User: A strand arginine on the target faces two glutamates on the antibody here, so this site looks strongly charged. The target is an RNA-binding protein from Bacillaceae, and the binder is an antibody Fv with a VH and a VL. I number each chain sequentially from its first residue. The sequences are:
Target: MHQLKTVEPYFAAVVRGDKTFEVRKFDRDYQIGDFLDLVHYNPETNQLGKRVTRRITYMLTDQPYVPEGYVILGMVDDVIAIPF
Starting VH and VL: VH: EVKLHQSGAELVNPGASVKISCKAPGYTLTSDTFEWVKQRPGHGLEWIGEIDSNDGATNYNEKFKDKATFTADTSSNTAYMQLSSLTSDDSAVYYCAKDSFKYWGQGTTVTVSS VL: DIELTQSPSSMYASLGERVTITCKASQDIYHHLNWFQQKPGKSPKTLIYHASHLADGVPSRFSGSGSGQDYSLIISSLEFEDMGIYYCLQNFKPPFTFGGGTKLELK
What holds the starting complex together, and how far can I trust the answer?

Model: Every structure and every effect discussed here is computed; no laboratory binding data stand behind any of it. In the model, VH Glu35 and Glu50 form salt bridges with target Arg51, while VH Asp52 and Asp55 do the same with target Lys5. VH Thr58 pairs backbone to backbone with target Asn46 and Leu48. On the other side, VL Tyr49, His50 and His53 pack against target Phe35, and VL Phe92 pairs through its backbone with Arg51. This starting design is the first reference.

User: I need a binder at least as good as the reference. Does the VH D99S mutant, changed in CDR-H3, clear that bar?

Model: Yes, and it is predicted to surpass it, so D99S is carried forward. Neither Asp99 nor Ser99 makes a steady contact with the target. Nearby, VH Thr30 moves from target Met1 and His2 to Asp27, and VH Ser31 gains a hydrogen bond to Lys5. These small shifts don't clearly explain the gain.

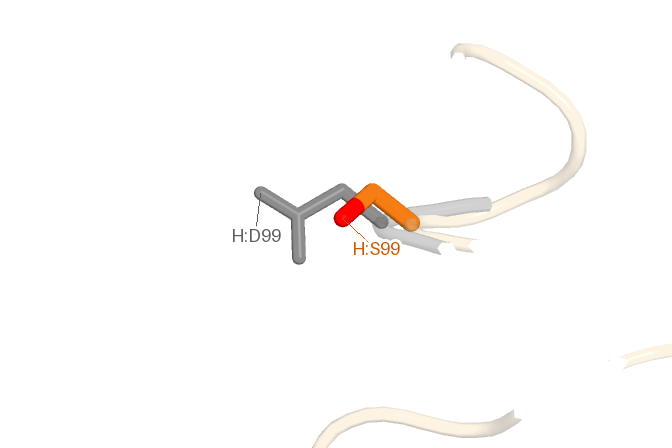
VH D99S, with the old side chain in gray and the new one in orange; no target residue, which would be blue, is close enough to be drawn. Only one of the repeated predictions is pictured each time, with dashes for its possible hydrogen bonds; the description keeps to bonds found in a majority of the models.

User: In terms of predicted binding, is the VH D52N + VL P94L mutant an improvement or a regression? One change is in CDR-H2, the other in CDR-L3.

Model: A regression, and a large one by prediction; the reference stays. VH Asp52 held Lys5 in a salt bridge, whereas Asn52 makes only marginal contact with Lys5 and Leu48. VL Pro94 packed on target Gly49 and Lys50; Leu94 keeps only Gly49. The backbone pairing of VL Phe92 with Arg51 is also lost. Neutral asparagine probably suits Lys5 less well than aspartate, but the two changes came together, so the blame can't be divided.

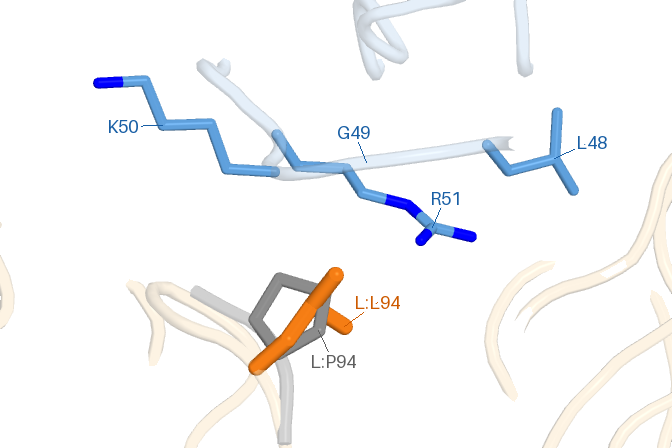
VL P94L beside target Leu48, Gly49, Lys50 and Arg51.

User: True or false: VL H50Y, in CDR-L2, strengthens predicted binding to the target.

Model: False; predicted binding is essentially unchanged, and the reference keeps His50. Both His50 and Tyr50 pack on target Phe35 and Thr53. One aromatic ring probably replaces the other without changing much.

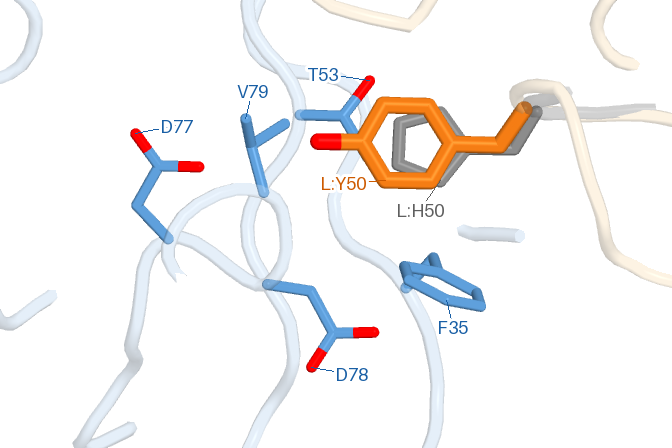
VL H50Y near target Phe35, Thr53, Asp77, Asp78 and Val79.

User: Is the reference improved by VH D52S + A57V, both in CDR-H2?

Model: It appears not; predicted binding worsens, and neither change is kept. Ser52 hydrogen-bonds to Lys5 where Asp52 had a salt bridge. Val57 packs on Lys5 and Tyr41 as well as on Asn46 and Leu48, the two residues Ala57 touched. Meanwhile, neighbouring VH Thr58 loses its backbone pairing with Asn46. Losing the negative charge opposite Lys5 is a plausible cost, though the pair doesn't show which change matters more.

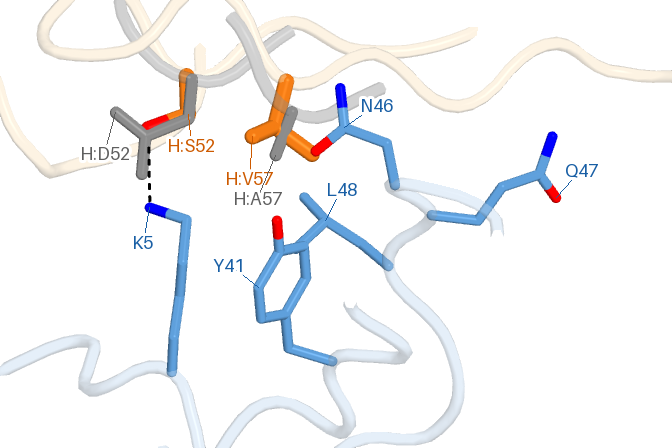
VH D52S and A57V with target Lys5, Tyr41, Asn46, Gln47 and Leu48.

User: Back to CDR-L3. Does the VL P94F mutant at least match the reference?

Model: No, it falls far short in the predictions, so Pro94 stays. Proline packs on Gly49 and Lys50, but the model can't settle on a reliable placement for Phe94, so its contacts can't be described. The larger side chain may simply fit poorly here.

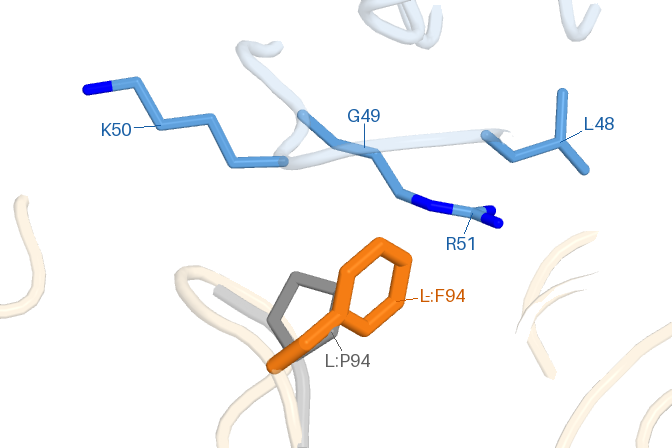
VL P94F near target Leu48, Gly49, Lys50 and Arg51.

User: Is the VL H53Y mutant, changed in CDR-L2, a predicted improvement or a regression?

Model: Neither; it is predicted to perform on par, and the reference is unchanged. His53 packs on target Phe35, and so does Tyr53. As at position 50, either aromatic side chain seems to serve.

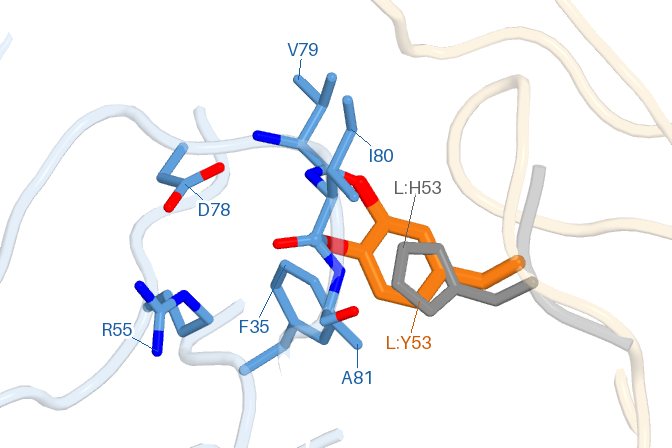
VL H53Y with target Phe35, Arg55, Asp78, Val79, Ile80 and Ala81.

User: True or false: adding H32R in CDR-L1, as VL H32R + H53Y, strengthens predicted binding.

Model: False; the prediction is about level, so the reference still has both histidines. His32 packs on Arg51 and Val52 and hydrogen-bonds to Thr53, including its backbone. Arg32 keeps the packing and a hydrogen bond to Thr53, and adds a salt bridge with target Asp37, but it also sits close to the like-charged Arg51. Tyr53 still packs on Phe35 and gains a hydrogen bond to Asp78. The contacts don't explain why these additions bring no predicted gain.

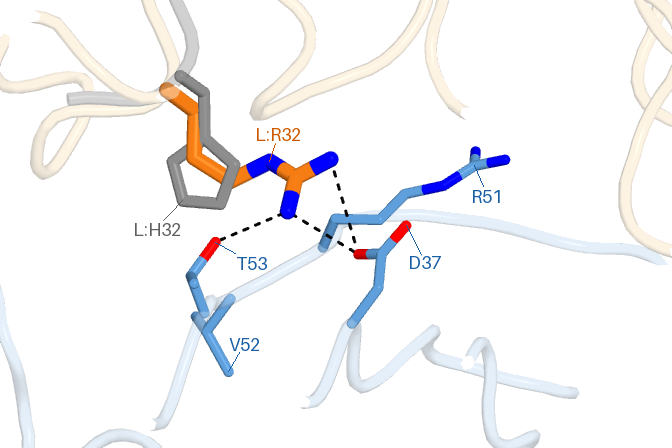
VL H32R, from the H32R + H53Y mutant, with target Asp37, Arg51, Val52 and Thr53.

User: Is the reference improved if H32R is paired with a CDR-L3 change instead, as VL H32R + F92Y?

Model: It appears so: predicted binding improves, and both changes join D99S in the new reference. Arg32 again forms a salt bridge with Asp37 and hydrogen-bonds to Thr53, with Arg51 still close by. Tyr92 keeps what Phe92 had, packing on Lys50 and pairing through its backbone with Arg51. The attraction between Arg32 and Asp37 may help, but neither change was tested alone.

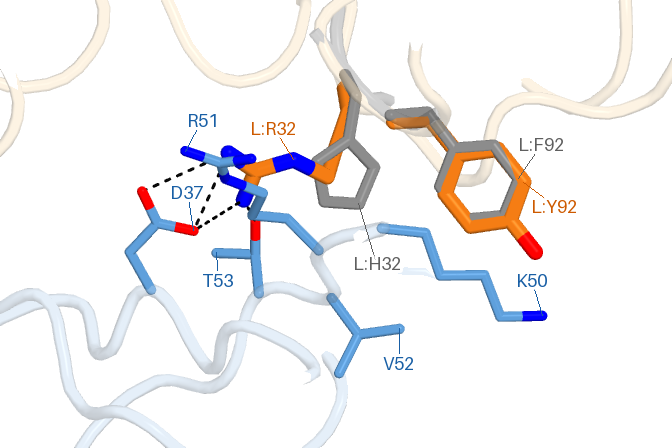
VL H32R and F92Y with target Asp37, Lys50, Arg51, Val52 and Thr53.

User: Does the VL R32Y + Y92S mutant, which changes those same two positions again, clear the new bar?

Model: No, it is predicted to fall far short, and Arg32 and Tyr92 stay. Tyr32 makes many contacts, including hydrogen bonds to Asp37 and Thr53, but has no salt bridge. Ser92 keeps the backbone pairing with Arg51 but loses the packing on Lys50. The salt bridge from VH Glu35 to Arg51 disappears too, as does the packing of VL His50 on Phe35. Losing charge pairing and aromatic packing together probably hurts, though the shares are unknown.

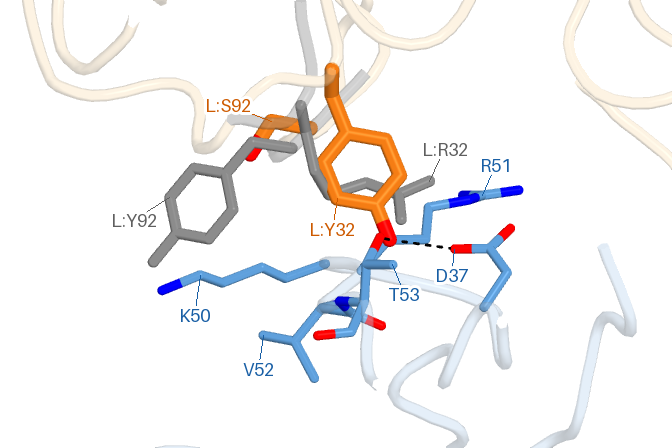
VL R32Y and Y92S with target Asp37, Lys50, Arg51, Val52 and Thr53.

User: Is the VH T33I mutant, changed in CDR-H1, a predicted improvement or a regression?

Model: An improvement, by prediction, and Ile33 enters the reference. Thr33 packed on target Gln3 and hydrogen-bonded to it through both side chain and backbone. Ile33 gives up those hydrogen bonds and packs on Gln3, Val39 and Leu48. VH Ser100 also exchanges a hydrogen bond to Asp37 for packing on Met1. A greasy side chain probably suits Val39 and Leu48 better than threonine does.

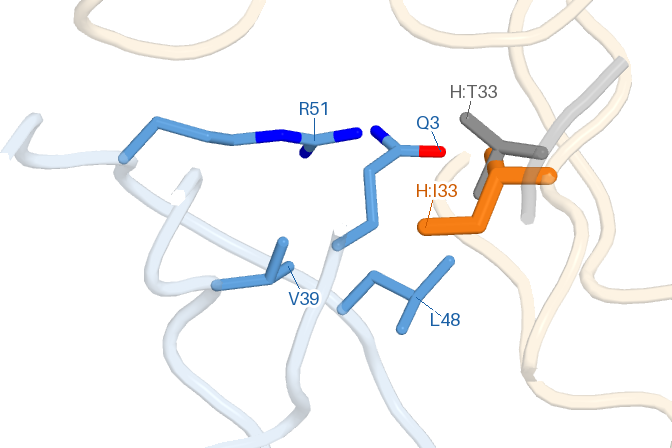
VH T33I with target Gln3, Val39, Leu48 and Arg51.

User: True or false: VH S31T, also in CDR-H1, strengthens predicted binding.

Model: False; predicted binding is essentially unchanged, and Ser31 remains. Both Ser31 and Thr31 have only fleeting contact with target Gln3, Lys5 and Arg28. With so little at stake, one extra methyl group would be expected to matter little.

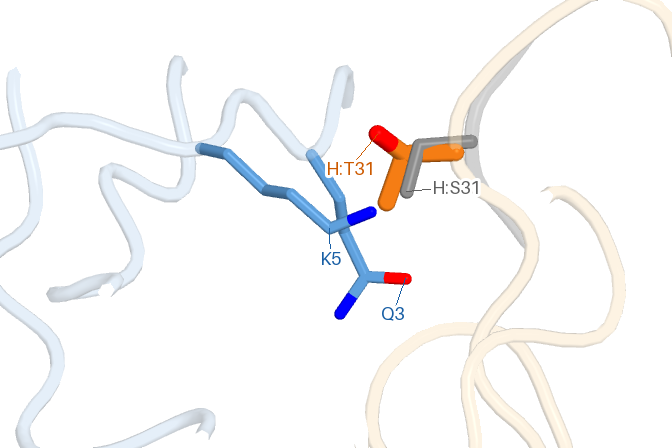
VH S31T near target Gln3 and Lys5.

User: Is the reference improved by two large side chains in CDR-H2, VH A57Y + T58Y?

Model: It appears not; predicted binding worsens, and Ala57 and Thr58 are kept. Tyr57 retains Ala57's packing on Tyr41, Asn46 and Leu48 and adds Pro43. Tyr58 preserves Thr58's backbone pairing with Asn46 and Leu48 and adds packing on Asn46 and Gln47. More contact therefore comes with a worse prediction, which the contacts alone don't explain.

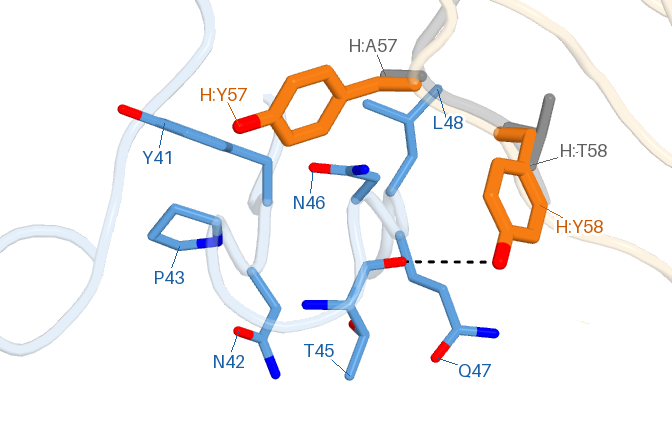
VH A57Y and T58Y with target Tyr41, Asn42, Pro43, Thr45, Asn46, Gln47 and Leu48.

User: Does the VL Y30I mutant, changed in CDR-L1, match the reference?

Model: Yes, it matches it in the predictions but doesn't surpass it, so the reference keeps Tyr30. Neither side chain touches the target steadily, which fits the lack of effect.

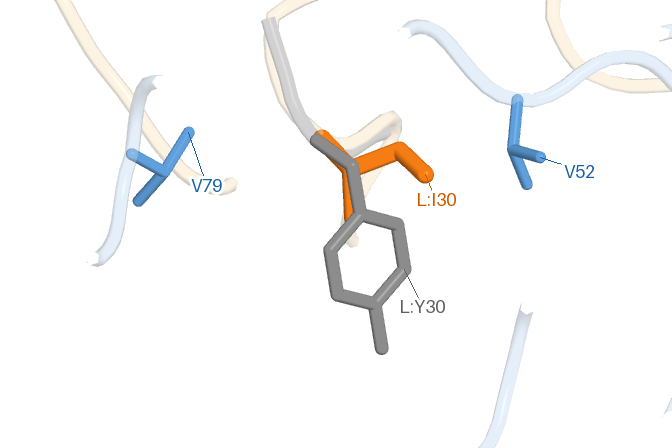
VL Y30I near target Val52 and Val79.

User: What if Y30I is combined with a CDR-H2 change, as VH N59V + VL Y30I? Improvement or regression?

Model: A regression in predicted binding; the reference stands. Asn59 packs on Leu48 and hydrogen-bonds to its backbone, while Val59 keeps only the packing. Ile30 now packs on Val52. Since Y30I alone is predicted to be neutral, N59V is the likelier cause, probably because valine can't replace that polar link.

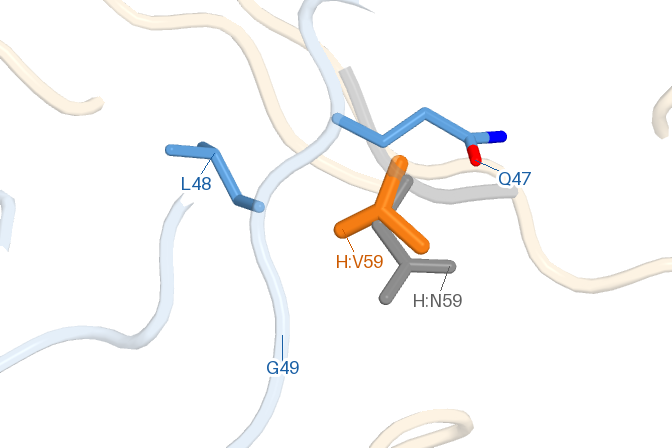
VH N59V with target Gln47, Leu48 and Gly49.

User: True or false: VH A57T + S100W, in CDR-H2 and CDR-H3, strengthens predicted binding.

Model: False; predicted binding gets much weaker, and neither change is adopted. Ala57 packs on Tyr41, Asn46 and Leu48, but Thr57 reaches only Asn46. Trp100 keeps Ser100's packing on Met1 and adds Gln3 and Asp37, with a hydrogen bond to Asp37. Elsewhere, VH Glu35 loses its salt bridge with Arg51, and Thr58 its backbone pairing with Asn46. The bulky tryptophan may disturb its surroundings, but the two changes aren't separated.

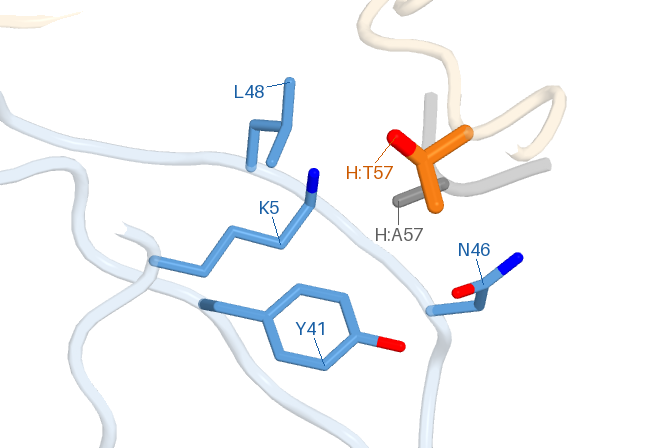
VH A57T with target Lys5, Tyr41, Asn46 and Leu48.

User: Which design is the overall best, then?

Model: The one carrying VH T33I + D99S and VL H32R + F92Y, predicted to bind far better than the starting design.
Final VH and VL: VH: EVKLHQSGAELVNPGASVKISCKAPGYTLTSDIFEWVKQRPGHGLEWIGEIDSNDGATNYNEKFKDKATFTADTSSNTAYMQLSSLTSDDSAVYYCAKSSFKYWGQGTTVTVSS VL: DIELTQSPSSMYASLGERVTITCKASQDIYHRLNWFQQKPGKSPKTLIYHASHLADGVPSRFSGSGSGQDYSLIISSLEFEDMGIYYCLQNYKPPFTFGGGTKLELK

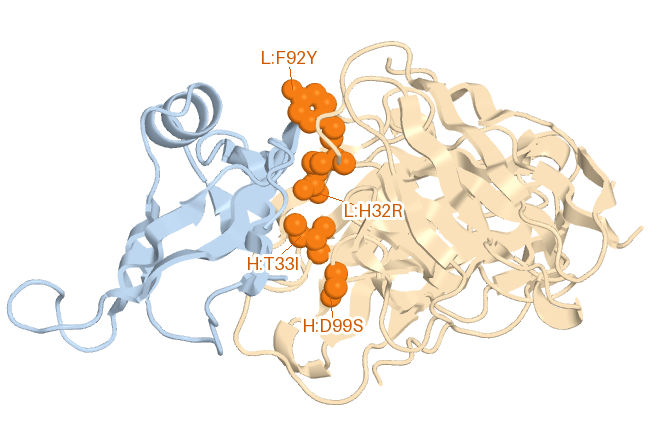
The whole final complex, with the target in pale blue, the binder in pale orange and the side chains that differ from the start as orange spheres.

User: What does this target want from a binder?

Model: The predictions favor matching its charges first. Keep acid at VH 52 and 55 for Lys5, and at VH 35 and 50 for Arg51. Only position 52 was varied, and both neutral replacements came with losses, each alongside a second change. At VL 32, arginine can reach Asp37; it appears in the best design, but its own contribution is unproven.

Next comes shape and greasiness. VH 33 favors isoleucine against Val39 and Leu48. VL 50 and 53 accept histidine or tyrosine against Phe35. VL 92 seems to want an aromatic ring over Lys50, though serine was tried only alongside another change. VL 94 favors compact proline: phenylalanine is predicted to do badly alone, and leucine did badly in a pair.

Along the target's Asn46–Leu48 edge, keep asparagine at VH 59 for its hydrogen bond, and small alanine at VH 57, where valine, tyrosine and threonine all appeared in weaker pairs. Be wary of tryptophan at VH 100, with the same doubt. VH 31 and VL 30 look tolerant of the single changes tried. Above all, don't count contacts alone: several mutants gain them and are still predicted to bind no better, or worse.